Scientist: The target is an RNA-binding protein from Flavobacteriaceae.

Target sequence: MPKRHSEHLSLGDALKEFISENKLQKGIDKVDVRTAWTNLMGNGVNNYTTAVDLVNDTLYVSLSSSVLRQELSLGKSKIIAMLNEELGKDLIKKLVLR

Starting minibinder: DEELLPFMSRREAERMAIRRGMREWHREKFHAAGSLREKRKYLRMFQILFPRNGPNQTEEEAEEIEEEEEELEELEQ

The two are predicted to dock like this:
């Protein structure tokens, strides 16, 4: 039983596998970040949250209340820290409230 | 902490509702949490959302946070 043939990847195949894994991981990270936001912020914030989008290392959160944006702006760096702790990795470096 | 007053601005009423919702939810989660790690997480979020010396912190909010801090300290002993 030739194990080497079943496990051998060409350079082109290895590159395709790497790209697919990165696209999947980015998609998983986006879902995980949305879940972390929902779980940590609670109903008072989530009722006004219209979008949560992770783009590279910047988290964009769309809020339908300017009052809530003001309330959260005071703790952006601490919110980033709590989100990353919930995620178990440092995915987020910047939080943009829009 | 009263019902909405006739002269309260829409922005002030919205702020009170948002803060009440955040406070009630996080407090409920803290008390319902089954582990010290979970309690610490929800207390930390409560402190972030209601920072000491924040512009809108009420005496009631400060007392609630202090009570949770004391409870967690007792459980960790």
């Amino acid at each position: 039983m030739p194990k080497r043939h079943s496990e051998h990847l060409s350079l082109g195949d290895a590159l395709k596998e790497f790209i697919s894994e990165n696209k999947l991981q980015k998609g998983i990270d986006k879902v995980d970040v949305r879940t972390a936001w929902t779980n940590l912020m609670g109903n008072g914030v989530n009722n006004y949250t219209t979008a949560v989008d992770l783009v590279n290392d910047t988290l964009y959160v769309s809020l339908s209340s300017s009052v809530l944006r003001q309330e959260l702006s005071l703790g952006k760096s601490k919110i980033i820290a709590m989100l990353n702790e919930e995620l178990g990795k440092d995915l987020i470096k910047k939080l943009v409230l829009r | 902490d009263e019902e909405l007053l006739p002269f309260m601005s829409r922005r002030e009423a919205e702020r009170m509702a948002i803060r009440r919702g955040m406070r009630e939810w996080h407090r409920e989660k803290f008390h319902a949490a089954g582990s010290l790690r979970e309690k610490r997480k929800y207390l930390r979020m409560f402190q972030i959302l209601f920072p000491r010396n924040g512009p809108n912190q009420t005496e009631e909010e400060a007392e609630e946070i202090e009570e949770e801090e004391e409870e967690l300290e007792e459980l960790e002993q």

Colleague: All structures and binding effects here are computed predictions, not measurements.

Scientist: What does W25H do in the binder's first helix?

Colleague: It ranks worse, so the starting design remains the parent. Tryptophan rests against the target's G42 and N43, whereas histidine leaves the complex without a reliable model. Its smaller, more polar ring may cover that patch poorly.

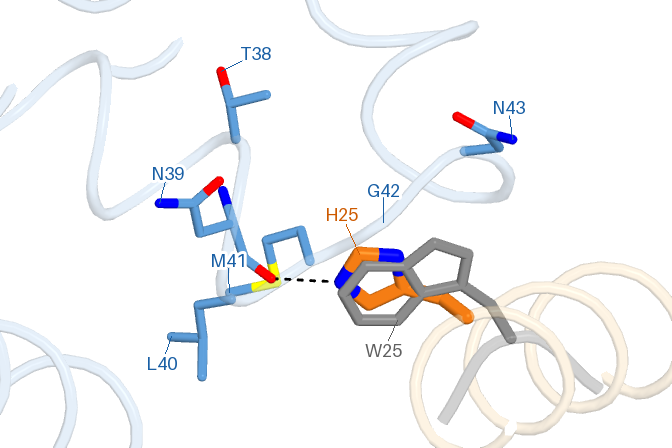
W25H, with the old side chain in gray, the new one in orange and target residues T38 to N43 in blue. Here and below, any dashes link polar atoms that lie close in one sampled model; the text follows the consensus of the predictions, so the two can differ.

Scientist: And R11E, earlier in that helix?

Colleague: The predicted effect is positive, and this variant becomes the parent. Glutamate keeps arginine's contact with target V67 but loses its hydrogen bond to S66, while binder R15 gains a salt bridge to target E71. Removing a positive charge one turn from R15 may matter more than adding a negative one.

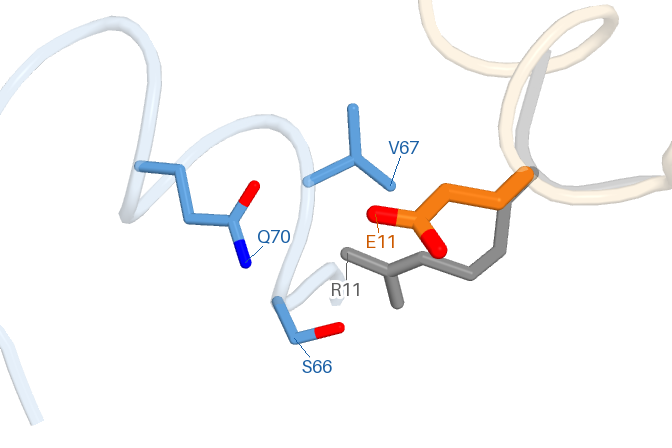
R11E beside target S66, V67 and Q70.

Scientist: What about I65E, in the third helix?

Colleague: It is predicted to weaken binding greatly, so isoleucine stays. Neither side chain steadily touches the target, yet binder R19 and N56 lose their bonds to target E71, and binder P55 leaves target L74. A charge at this hydrophobic position may disturb the binder's own fold.

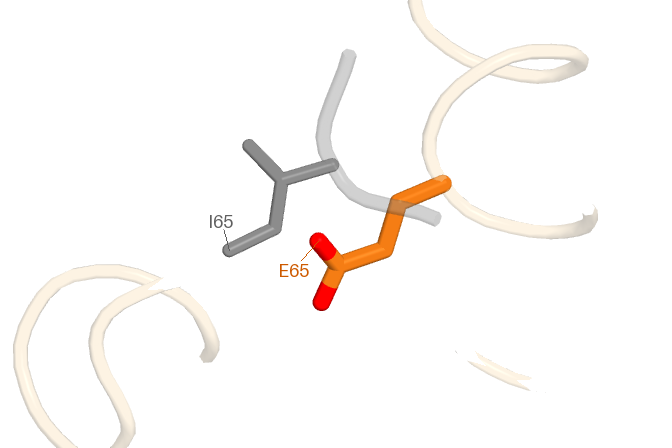
I65E, with no target residue close enough to show.

Scientist: How does I18F fare in the first helix?

Colleague: It ranks far worse and is dropped. Isoleucine nestles among the target's Y48, V67 and L68, and with phenylalanine no dependable binding arrangement emerges. The rigid ring is probably too bulky for this hydrophobic site.

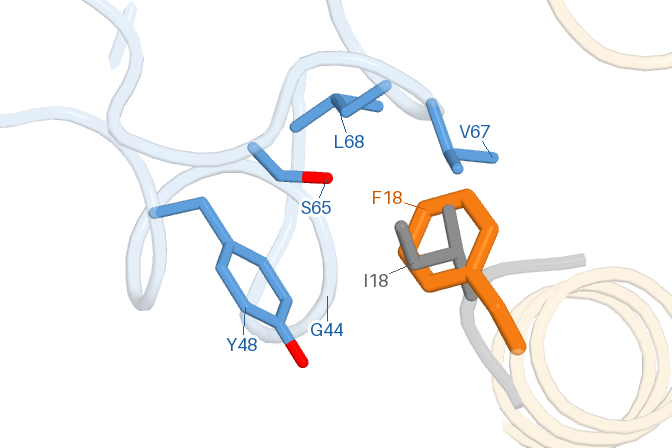
I18F among target Y48, V67 and L68.

Scientist: Suppose R44W and I48F in the second helix are combined with N56A in the following loop?

Colleague: The predicted effect is strongly negative, and none is kept. In the parent, R44 touches target M82 and forms a salt bridge with E85, I48 lies against target K78 and M82, and N56 hydrogen-bonds to target E71. The variant cannot be placed with confidence. Added bulk or lost polar bonds could be responsible, but no single replacement can be blamed.

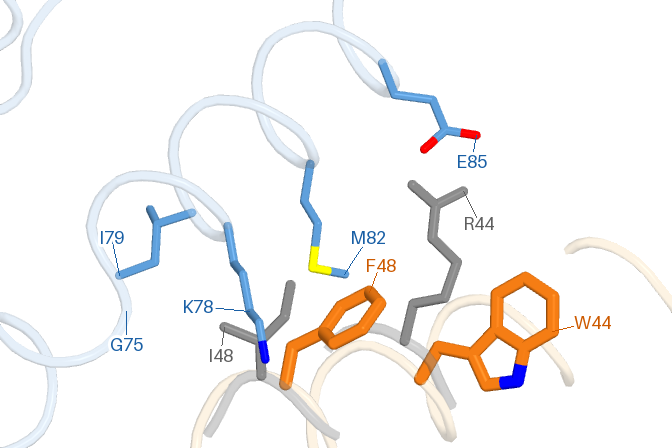
R44W and I48F near target K78, I79, M82 and E85.

Scientist: What happens with R19Q in the first helix?

Colleague: It is predicted to impair binding severely, so arginine stays. Its salt bridge to target E71 disappears, and neutral glutamine finds no lasting partner. Binder P55 and N56 also lose target L74 and E71, although binder M22 gains contact with target G44. The charge pair may anchor this region.

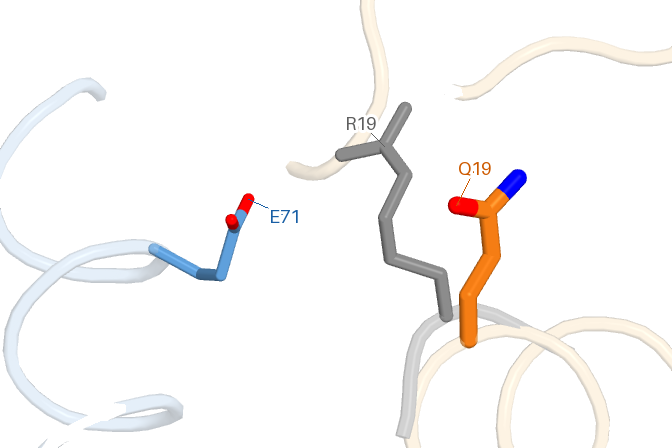
R19Q beside target E71.

Scientist: Back at binder position 25, what about W25Y?

Colleague: This replacement is predicted to strengthen binding and joins the parent. Where tryptophan meets target G42 and N43, tyrosine lies against N39, M41 and G42 and hydrogen-bonds to the N39 backbone. A sizeable aromatic ring tipped with a hydroxyl seems to suit this helix end.

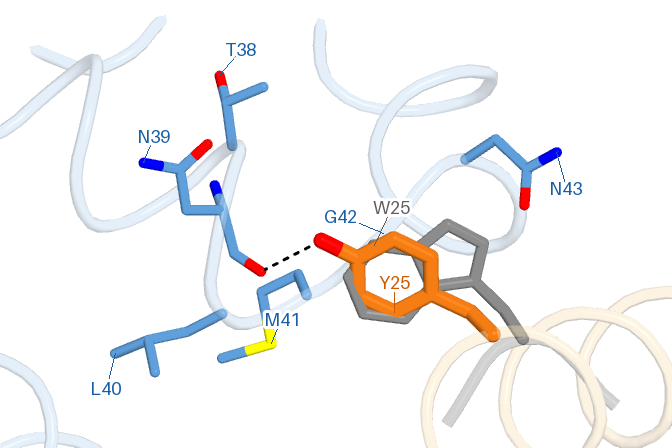
W25Y beside target residues T38 to N43.

Scientist: And N56R, in the binder's loop?

Colleague: The ranking is about the same, so the parent stands. Asparagine now only grazes target E71, while arginine forms a salt bridge with it. Perhaps that adds little because binder R15 and R19 already pair with this glutamate.

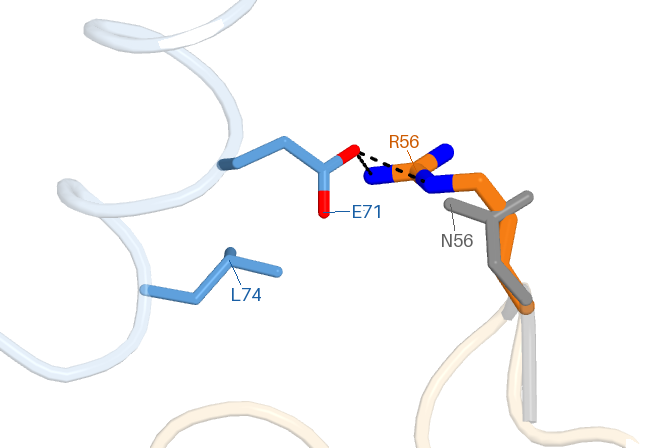
N56R near target E71 and L74.

Scientist: What does L49F do in the second helix?

Colleague: It is predicted to weaken binding and is discarded. Leucine scarcely reaches target L72, whereas phenylalanine contacts both M41 and L72. However, binder H26 loses contact with target M41, and binder I48 with target M82, suggesting that the ring displaces its neighbours.

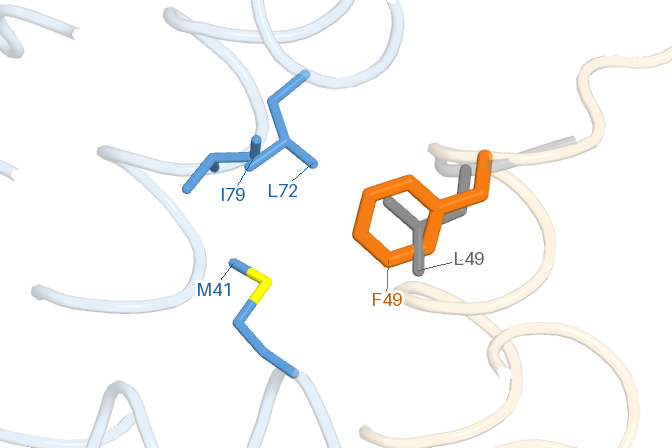
L49F among target M41, L72 and I79.

Scientist: How about H31F in the first helix, Y42W in the second and N56R together?

Colleague: The predicted effect is neutral, and the parent is unchanged. Binder position 31 has no stable target contact either way. Y42 just brushes target N39, whereas W42 settles against N39 and L40, and binder R56 again pairs with target E71. Binder Y25 stops resting against target N39, so gains and losses may cancel.

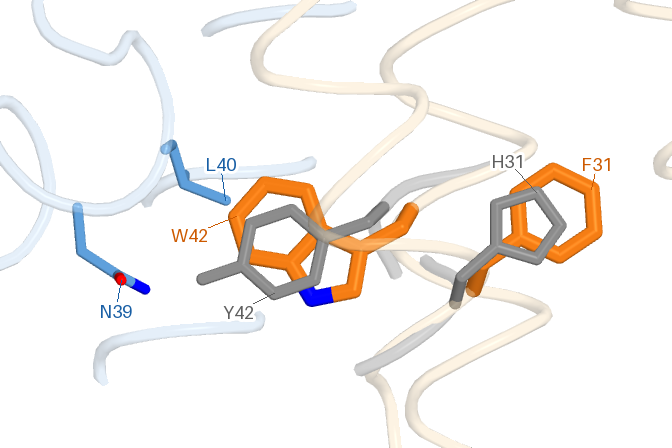
Y42W and H31F, shown with target N39 and L40.

Scientist: What about G21L in the first helix with K41S and M45Q in the second?

Colleague: That variant ranks far worse and is set aside. In the parent, G21 skims target G44, K41 contacts target L40 and M82 and forms a salt bridge with E86, and M45 sits against target L40, M41 and M82. The variant yields no trustworthy complex. Crowding, lost charge and lost hydrophobic contact are all plausible causes, but they cannot be separated.

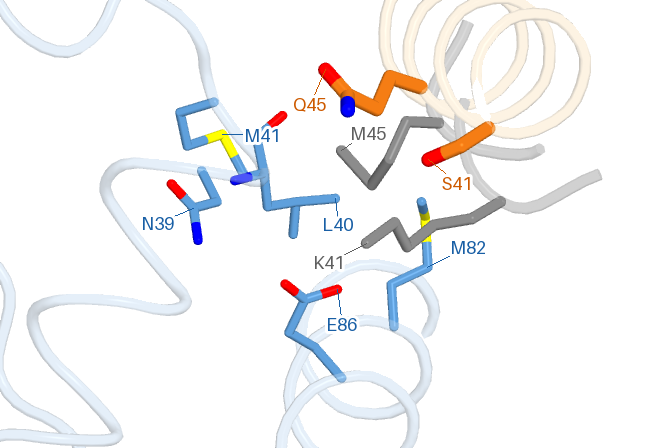
M45Q and K41S near target L40, M41, M82 and E86.

Scientist: And E24M, in the first helix?

Colleague: Predicted binding is essentially unchanged, so glutamate stays. Neither side chain holds a contact with the target, which may explain the indifference.

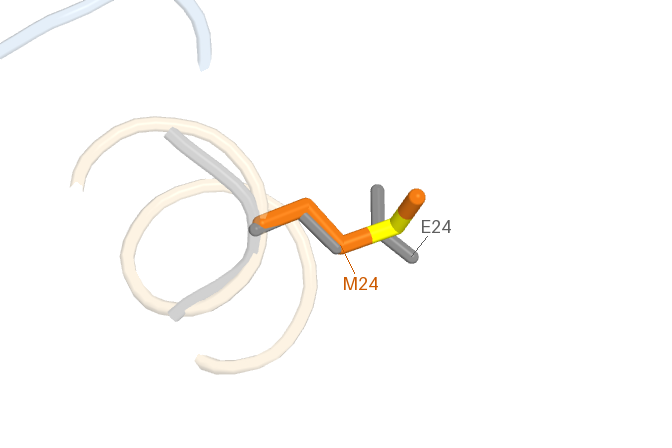
E24M, with no target residue near enough to draw.

Scientist: What does H31F do alone?

Colleague: It ranks level with the parent and is not adopted. Neither histidine nor phenylalanine engages the target steadily, so the more hydrophobic ring apparently has nothing to cover.

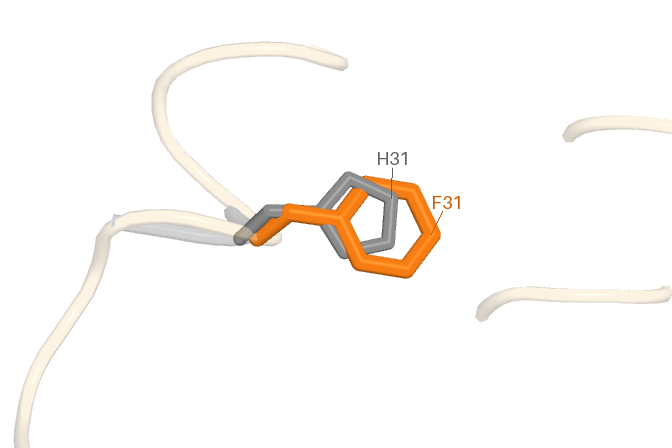
H31F, with no target residue within drawing range.

Scientist: How do Y42W and Q47R in the second helix fare with I65L in the third?

Colleague: Together they are predicted to improve binding, giving a new parent. Binder position 42 trades a glancing touch on target N39 for contact with L40, while positions 47 and 65 lack steady target contacts before and after. Binder Y25 no longer leans on target N39 but keeps its hydrogen bond, and binder K41 and M45 lose target L40. These contacts don't clearly explain the gain, and no replacement is tested alone.

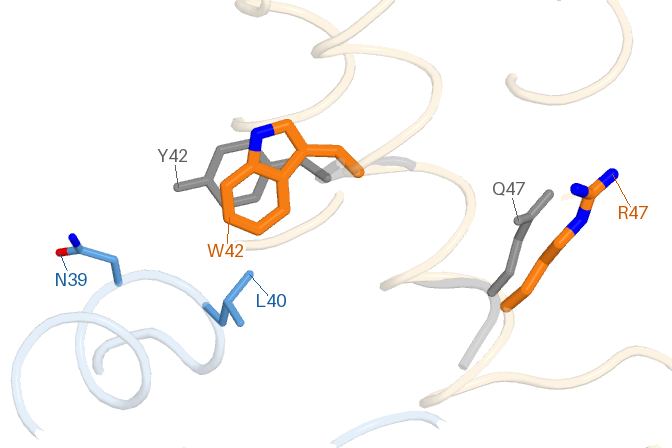
Y42W and Q47R, shown with target N39 and L40.

Scientist: Returning to the first helix, what about E11F?

Colleague: It makes no clear difference to predicted binding, so glutamate stays. Both side chains touch target V67. Binder R15 loses its hydrogen bond to target Q70 and its salt bridge to E71, so those bonds seem dispensable in this variant.

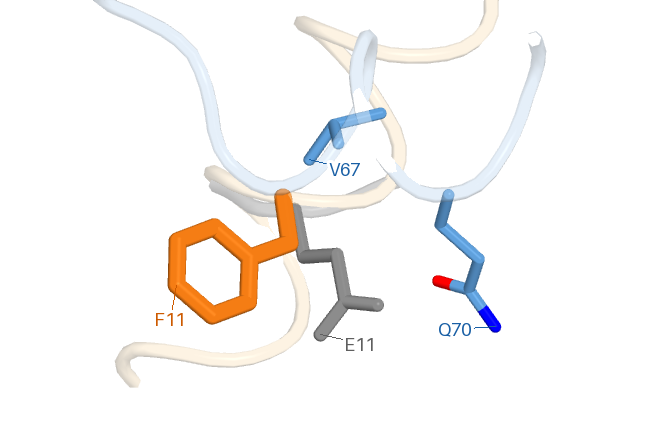
E11F beside target V67 and Q70.

Scientist: And E11D?

Colleague: It ranks about the same and is not kept. The shorter acid still reaches target V67, though binder R15 loses its hydrogen bond to target Q70. With glutamate, aspartate and phenylalanine comparable, the earlier gain probably reflects removing arginine.

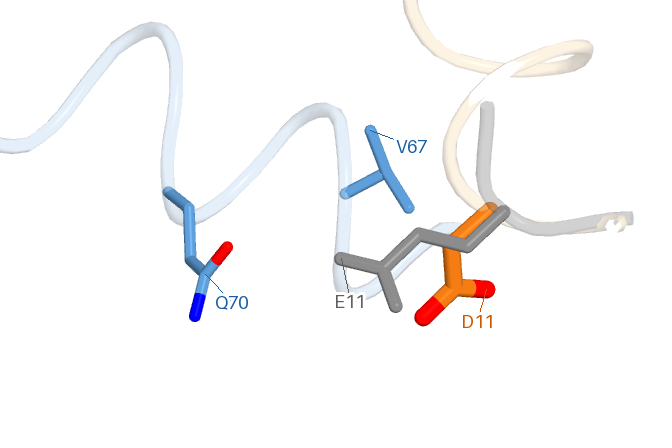
E11D beside target V67 and Q70.

Scientist: What does Y25Q do?

Colleague: The predicted effect is sharply negative, so tyrosine stays. Tyrosine covers target M41 and G42 and hydrogen-bonds to the N39 backbone, while the glutamine variant has no reliable placement. Glutamine can also form hydrogen bonds, which suggests that the ring matters.

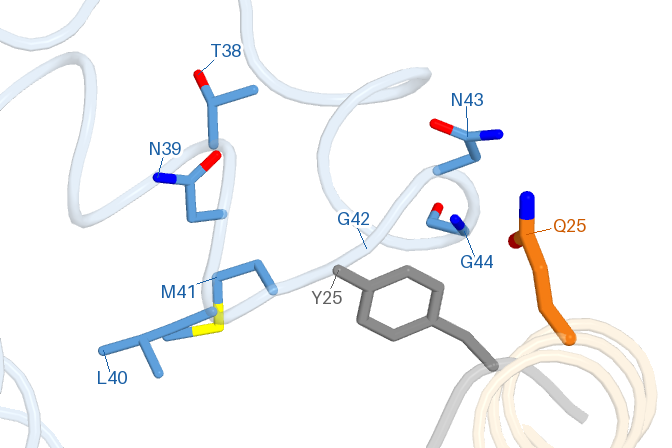
Y25Q beside target residues T38 to G44.

Scientist: Which design is best overall?

Colleague: The one carrying R11E, W25Y, Y42W, Q47R and I65L. It ranks far better than the start, and its interface is predicted with confidence.

Its sequence: DEELLPFMSREEAERMAIRRGMREYHREKFHAAGSLREKRKWLRMFRILFPRNGPNQTEEEAEELEEEEEELEELEQ

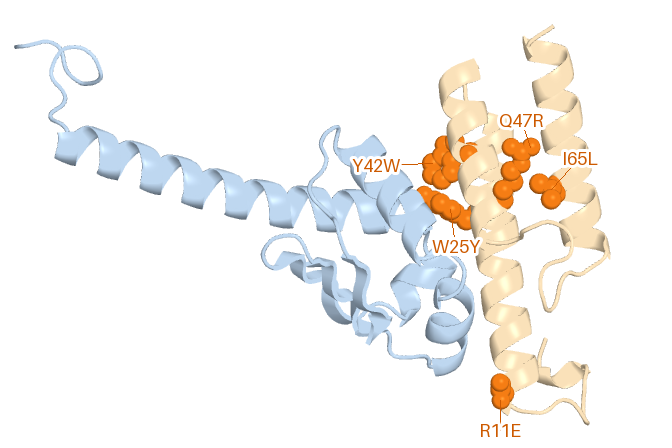
The final complex, with the target in pale blue, the binder in pale orange and side chains that differ from the start as orange spheres.

Scientist: So what does this target want from a binder?

Colleague: The predictions favor a closely fitted hydrophobic centre. From the binder's first helix, I18 meets target Y48, V67 and L68, and M22 meets target V45. From the second, M45 and I48 share target M82, while W42 covers target L40. Tyrosine is the best residue tried at binder position 25; it and H26 hydrogen-bond to the target backbone at N39 and L40.

Around that centre, the favored design meets acids with positive side chains: binder R19 and R15 with target E71, K41 with target E86, and R44 with target E85. Of these, R19 has the clearest support. Binder E14 adds a hydrogen bond to target S65.

In the binder, the predictions disfavor arginine at 11, phenylalanine at 18 or 49, glutamine at 19, smaller polar residues at 25, and glutamate at 65, even though that position has no steady contact with the target.